A nanobody against a dioxygenase ferredoxin subunit

A loop tryptophan, with a tyrosine beside it, is the landmark of this site on the ferredoxin subunit of a bifunctional 3-phenylpropionate/cinnamic acid dioxygenase from Chthonomonadetes. All structures and outcomes here come from computed predictions of the interface, not from measurement.

Target sequence: MRKRYHEVARVGDVPPGTGIPIALPGDPECVLYCTEAGEHFASTALCPHQNERLDRGRLEGCEVVCRRHHLRFDLRTGDCTNAGGYWLRTLDVKVEGGSILVGVWEDD

Starting nanobody: QVQLQESGGGLVQAGGSLRLSCAASGRTFSLYAIGWFRQAPGKEREFVATVNWNGGTTVYADFVKGRFTLSRDNAKNMVYLQMNSLKPEDTAVYYCGATTNQMGITKVENYDYWGQGTQVTVSS

The predicted pose of the binder on its target:
């Protein structure tokens, strides 16, 4: 397998403190986040507890807060920080020039 | 549908080390959290360690913390369990398992795909 980066947005497309839905090969429902500090993160879109969409949640620092039951996920690690037994799958993000790229593992 | 193959088991003296490997084949290895479980004769399969989809976060059972290290190489479709300071009570068949379940990646019942196991025997 190799990691292949796909452009999903331009810098400035994601308002700070928000997330927007994006789609990737093999991962059709993902979210691209921009923190208030301007850092970008990506995850799968559904909160694992009750499948609430995380692009509709709020960002607090590097954590996304699901709006339904307020589970909190650290976007750097995917850990649920306020309950045990939940993990969020995250994807690698990099910014090159004006492009926001998300990494996808693909077969050679 | 992922297929898993364990290797690296064997006989080792107490205090020794082994490195177990879990090789995956099939599609989309990166969609799975990968965990190691073990089963001694007459006992239930029990959680040992698991690693999340990106290889950055690992969870260990308390009885192996500080002695075992789990790592993941998505480019090679491999998960490795480095077992140090082995004790006779670590003797078991070790299984790797795969799950897409984002709830309870430490729970055996949430794993859908399993290897056939590799025997680890630690002599005193």
């Amino acid at each position: 397998m190799r990691k292949r980066y796909h452009e999903v947005a331009r810098v400035g497309d994601v308002p700070p403190g928000t997330g927007i839905p994006i789609a990737l090969p093999g991962d059709p429902e993902c979210v691209l986040y921009c923190t208030e500090a301007g850092e970008h993160f990506a995850s799968t879109a559904l909160c694992p507890h009750q499948n609430e969409r995380l692009d509709r949640g709020r960002l607090e620092g590097c954590e996304v807060v699901c709006r339904r039951h307020h589970l909190r996920f650290d976007l750097r690690t995917g850990d649920c920080t306020n309950a045990g037994g939940y993990w969020l799958r995250t994807l690698d993000v990099k910014v090159e020039g004006g492009s926001i790229l998300v990494g996808v593992w693909e077969d050679d | 549908q992922v297929q898993l193959q364990e290797s690296g088991g064997g006989l080792v003296q107490a205090g020794g080390s082994l490195r177990l490997s879990c090789a995956a084949s099939g599609r989309t290895f990166s969609l799975y959290a990968i965990g190691w479980f073990r089963q001694a004769p007459g006992k239930e399969r029990e959680f040992v360690a698991t690693v999340n989809w990106n290889g950055g976060t690992t969870v260990y059972a308390d009885f192996v913390k500080g002695r075992f290290t789990l790592s993941r190489d998505n480019a090679k479709n491999m998960v490795y369990l480095q077992m140090n300071s082995l004790k006779p009570e670590d003797t078991a068949v070790y299984y790797c398992g795969a799950t897409t379940n984002q709830m309870g990646i430490t729970k055996v019942e949430n794993y859908d795909y399993w290897g056939q196991g590799t025997q680890v025997t630690v002599s005193s």

Numbering is sequential along each chain rather than by an antibody scheme. Substitutions are always in the binder. Each variant is built on and compared with the baseline, the best design so far.

Problem. In CDR2, binder N52 hydrogen-bonds to the target T77 backbone and binder N54 to target T90. In CDR3, binder I105 rests on target W87. How do N52T, N54T and I105V fare together?

Solution. The variant ranks far worse, with no reliable binding geometry. Shorter side chains may fall short of their partners, but no single substitution can be blamed.

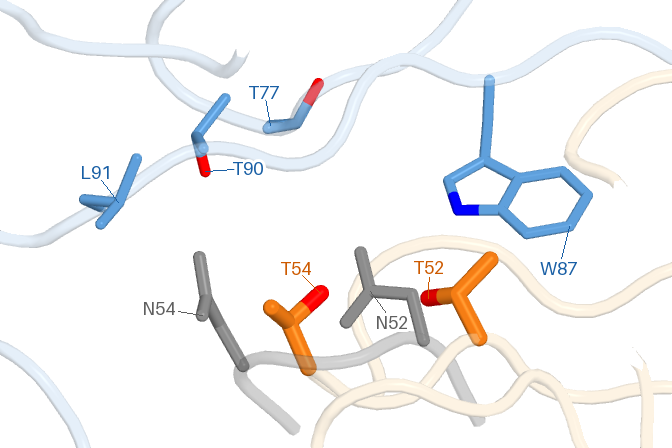
N52T and N54T near target T77, W87 and T90, with old side chains gray, new ones orange and target residues blue. Throughout, dashed lines are the polar contacts of just the one model drawn; the description keeps to bonds found in a majority of the models.

Problem. Binder M103 in CDR3 lies against target P48 and Y86. What does M103R do?

Solution. It is predicted to destabilize the complex greatly, leaving the nanobody's placement uncertain. In this setting, arginine may lack a polar partner to repay burying its charge.

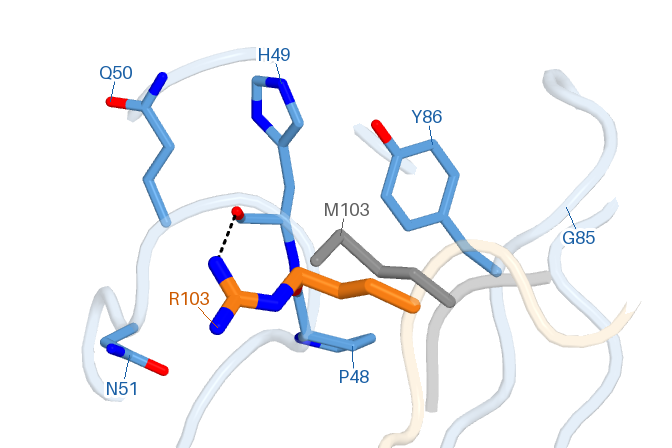
M103R near target P48, H49 and Y86.

Problem. Binder F29 in CDR1 touches target M1, binder N54 bonds to target T90, and binder Q102 in CDR3 touches target P48 and hydrogen-bonds to the target W87 backbone. What follows from F29W, N54G and Q102L?

Solution. The calculation strongly disfavors them and settles on no clear arrangement. Added bulk or lost side-chain hydrogen bonds could be responsible.

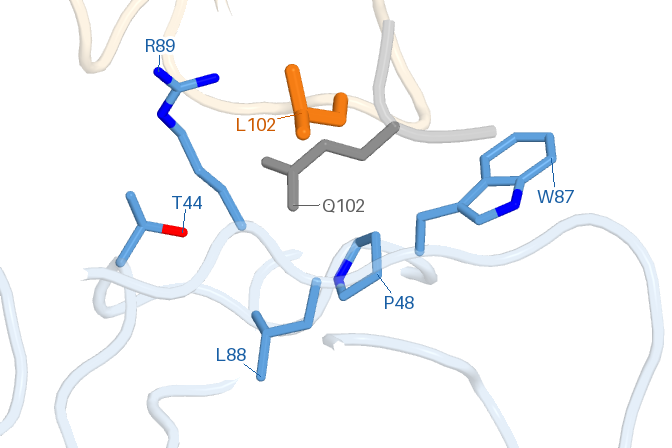
Q102L near target P48, W87 and R89.

Problem. Binder T100 in CDR3 has no consistent target contact. Does T100D matter?

Solution. It is expected to hurt badly, and no dependable model of the complex emerges. The contacts do not explain this, though a new charge might disturb the loop's shape.

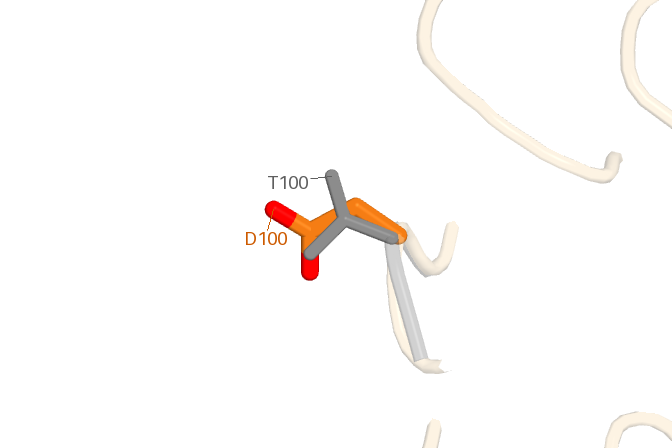
T100D, with no target residue near enough to draw.

Problem. Binder M103 meets target P48 and Y86, while binder T106 and K107, also in CDR3, make no lasting contact. How do M103F, T106I and K107T rank?

Solution. They rank far worse, without a trustworthy docking. A rigid ring may fit poorly where methionine bends, or the other substitutions may reshape CDR3.

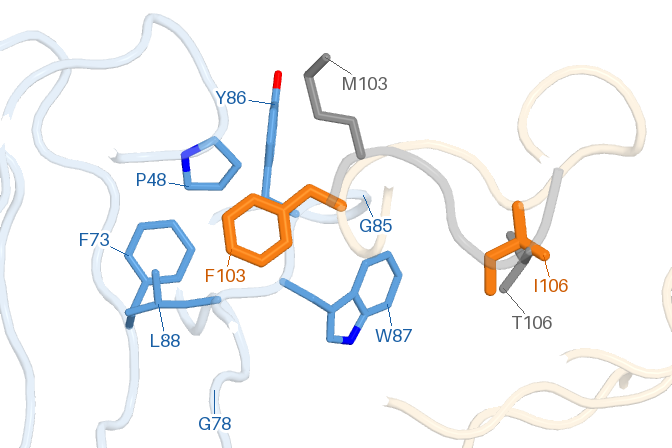
M103F and T106I overlaid on the baseline pose, near target P48, Y86 and W87.

Problem. Binder S30 in CDR1 sits against target W105. What is the effect of S30D?

Solution. A large destabilization is predicted, and the binding mode becomes unclear. A carboxylate plausibly suits this aromatic surface poorly, especially with acidic target E106 nearby.

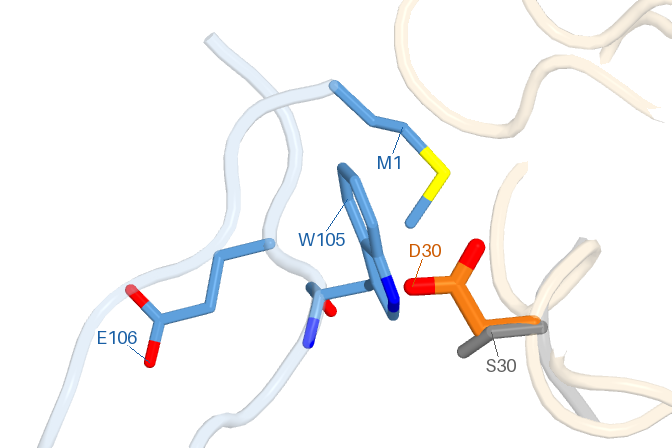
S30D overlaid on the baseline pose, near target M1, W105 and E106.

Problem. Binder N52 hydrogen-bonds to the target T77 backbone. How does the similarly shaped N52D compare?

Solution. It is heavily disfavored, with no convincing placement. Asparagine can donate a hydrogen bond to a backbone carbonyl and aspartate normally cannot, which may explain the difference.

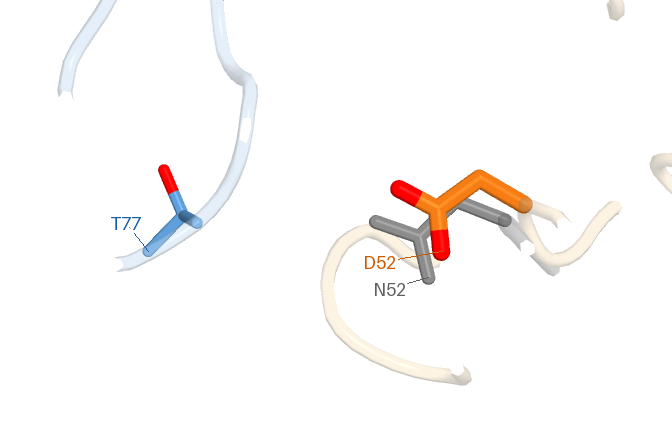
N52D overlaid on the baseline pose, near target T77.

Problem. Binder L31 in CDR1 grazes target D27 and R89, binder T57 in CDR2 leans on target D79, and binder Q102 meets target P48 and the W87 backbone. What comes of L31R, T57S and Q102G?

Solution. The variant ranks better and becomes the baseline. Binder R31 forms a salt bridge with target D27 and bonds to the target G26 backbone, despite the like charge of nearby target R89. Binder S57 bonds to target D79 and touches target W87, while binder G102 keeps the backbone pairing with that tryptophan. Binder A33 and T50 now reach it too, although binder M103 leaves target P48. New polar pairs and a closer fit probably help, but the credit cannot be divided.

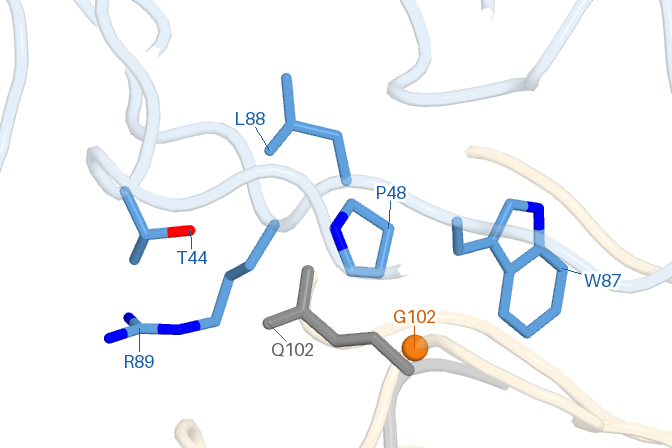
Q102G near target P48, W87 and R89.

Problem. Binder V51 in CDR2 only brushes target W87. What does V51W bring?

Solution. It is expected to hurt severely, and the model finds no definite orientation. This position usually faces the nanobody's core, so tryptophan may distort the fold.

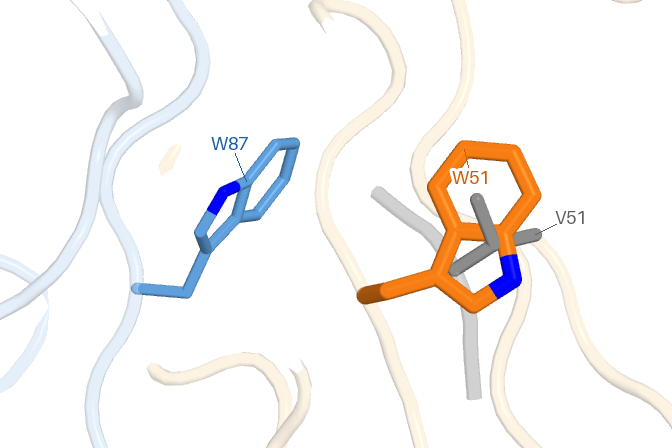
V51W near target W87.

Problem. Binder T50 in CDR2 presses on target W87. How is T50Q judged?

Solution. The calculation disfavors it by a wide margin. Glutamine hardly reaches the tryptophan, binder N52 loses both target T77 and W87, and binder N54 loses its bond to target T90. Contacts gained by binder R31 and W53 do not compensate. The longer side chain seems to displace CDR2.

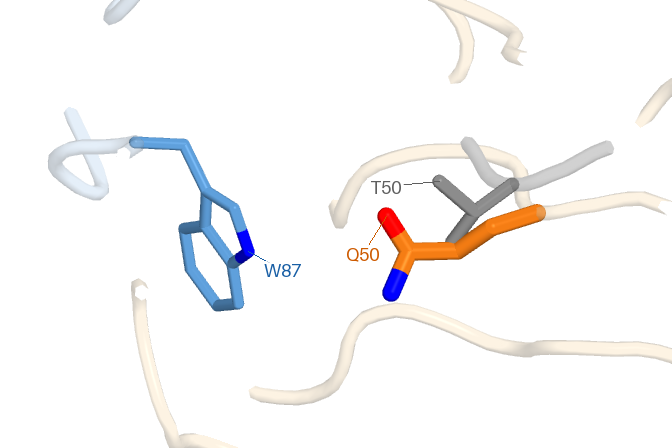
T50Q near target W87.

Problem. Binder M103 now lies against target H49 and Y86. What does M103R do on this baseline?

Solution. It is predicted to stabilize the complex and is carried forward. Arginine keeps those contacts and adds a hydrogen bond to the target H49 backbone. The same substitution ranked far worse earlier, so the intervening changes, perhaps Q102G next door, apparently let it reach a polar partner.

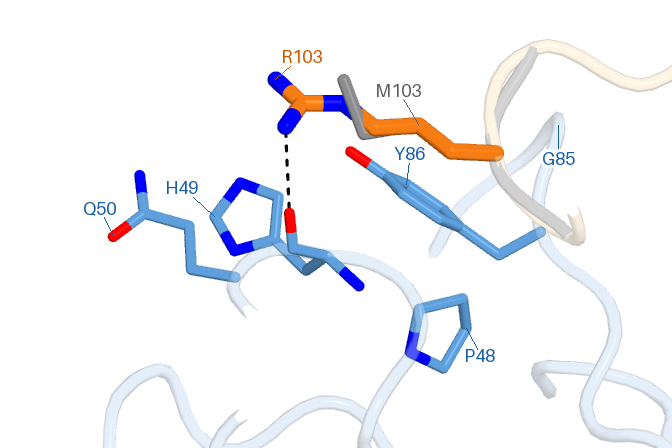
M103R near target P48, H49 and Y86.

Problem. Binder I105 pairs backbones with target G85 and nestles against target G85 and W87. What about I105F?

Solution. This variant ranks worse. Phenylalanine adds contact with target Y86, and binder W53 reaches target L88, but the backbone bond to target G85 disappears. The ring probably pushes the chains out of alignment.

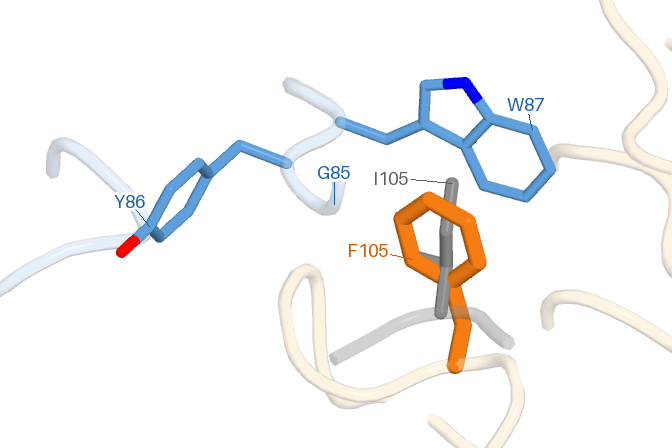
I105F near target G85, Y86 and W87.

Problem. Binder F29 touches target M1, binder N54 now just skims target T90 and D92, and binder S57 bonds to target D79 and W87. How do F29L, N54G and S57T perform?

Solution. They are expected to hurt considerably. Binder L29 and G54 hold no stable contact, though binder T28 and N77 pick up target M1. Binder T57 still bonds to target D79, but it and binder A33 both lose target W87. That looser enclosure may matter, although no substitution is isolated.

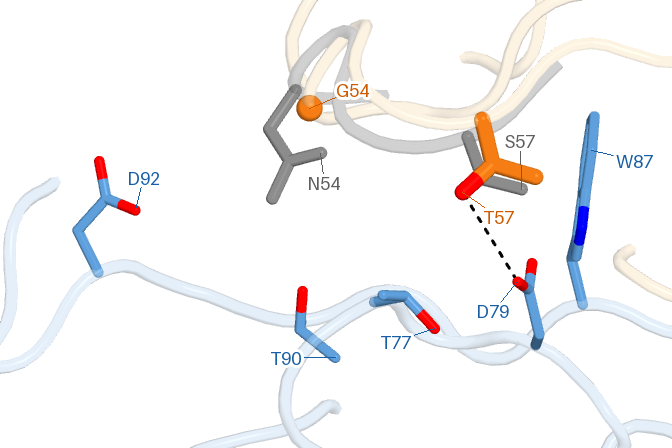
S57T and N54G near target D79, W87, T90 and D92.

Problem. Binder T28 in CDR1 hydrogen-bonds through its backbone to target D107. What does T28M change?

Solution. The ranking is essentially level, and the baseline stays. Methionine keeps the bond, presumably because it does not depend on the side chain.

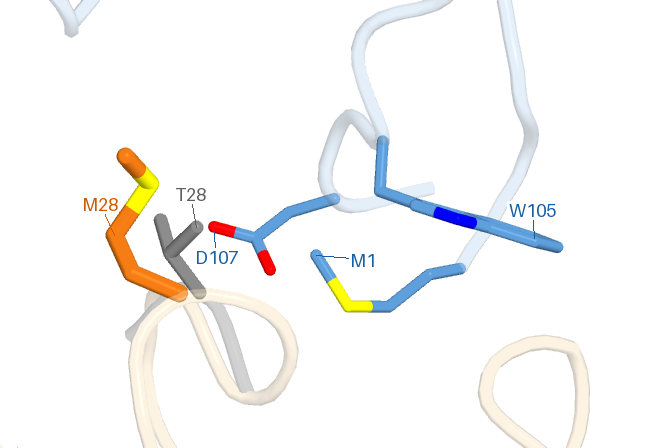
T28M near target M1, W105 and D107.

Problem. Binder T50 contacts target W87, binder N54 skims target T90 and D92, and binder I105 meets target G85 and W87. Where do T50S, N54Y and I105L lead?

Solution. They are predicted to destabilize the complex sharply, and no firm binding mode remains. Altered packing around the tryptophan or crowding by tyrosine could each contribute.

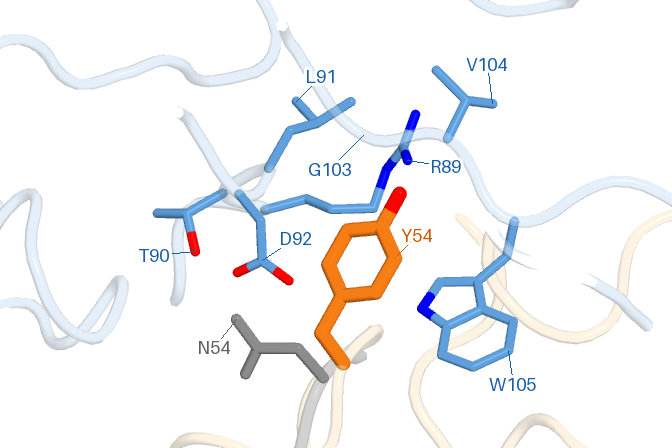
N54Y near target R89, T90 and D92.

Problem. Binder N52 bonds to the target T77 backbone and also touches target W87. What is the result of N52L?

Solution. It ranks far worse. Leucine still touches the tryptophan but cannot make the hydrogen bond. Binder A33 and T50 lose target W87, and binder S57 loses its bond to it, while binder W53 gains target L88. Together with N52D, this suggests that the amide positions CDR2.

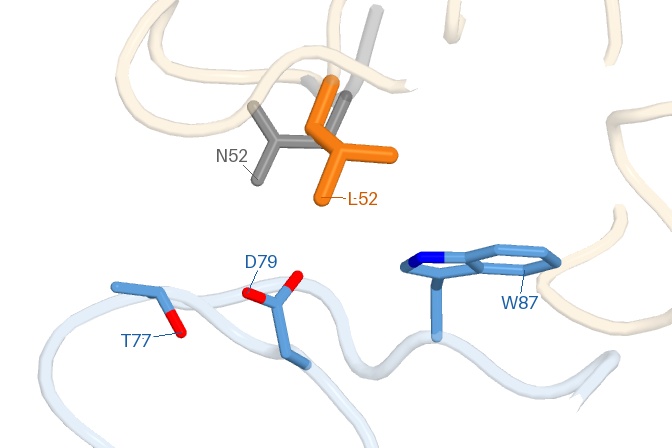
N52L near target T77, D79 and W87.

Problem. Binder A33 in CDR1 abuts target W87. How does A33V fare?

Solution. The calculation favors it, and it joins the baseline. Valine stays against the tryptophan, binder W53 gains target L88, and framework N77 of the binder gains target M1, although binder S57 gives up its bond to target W87. A little more nonpolar volume likely fills the space beside the ring.

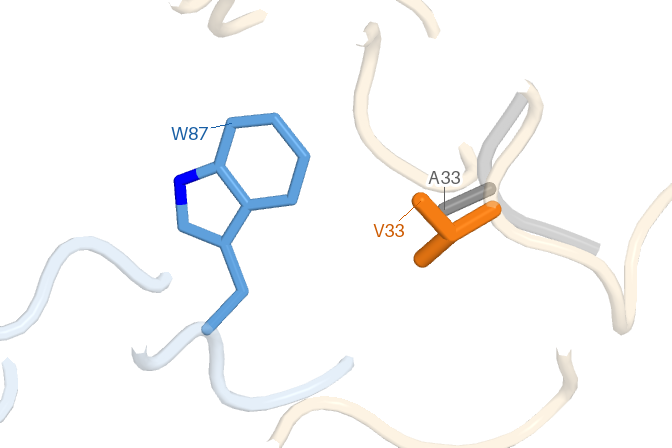
A33V near target W87.

The best design overall carries L31R, A33V, T57S, Q102G and M103R. It ranks far better than the start, with a confidently predicted interface.

Final nanobody: QVQLQESGGGLVQAGGSLRLSCAASGRTFSRYVIGWFRQAPGKEREFVATVNWNGGSTVYADFVKGRFTLSRDNAKNMVYLQMNSLKPEDTAVYYCGATTNGRGITKVENYDYWGQGTQVTVSS

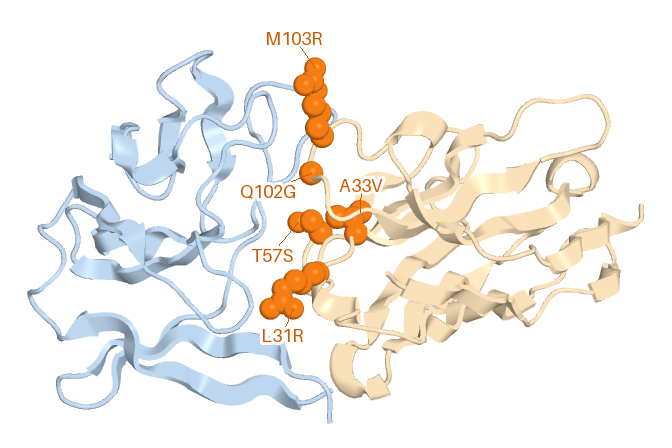
The whole final complex, with the target pale blue, the binder pale orange and side chains that differ from the start as orange spheres.

The predictions favor a close fit around target W87, supplied by compact binder V33, T50, S57 and V59, aromatic W53 and aliphatic I105. Binder G102, G104 and I105 add backbone bonds to target W87 and G85. Around this center, the favored design has an asparagine at binder 52 for the target T77 backbone, a small hydroxyl at 57 for target D79, and an arginine at 31 for target D27. Arginine at binder 103 suits target H49 and Y86, but only in the revised setting. Binder S30 and framework N74, A75 and N77 cover target M1 and W105.

The predictions argue against aspartate at binder 30, 52 or 100, leucine at 52, glutamine at 50, and aromatic bulk at 51 or 105. Above all, they favor packing that preserves the hydrogen bonds to the target's backbone.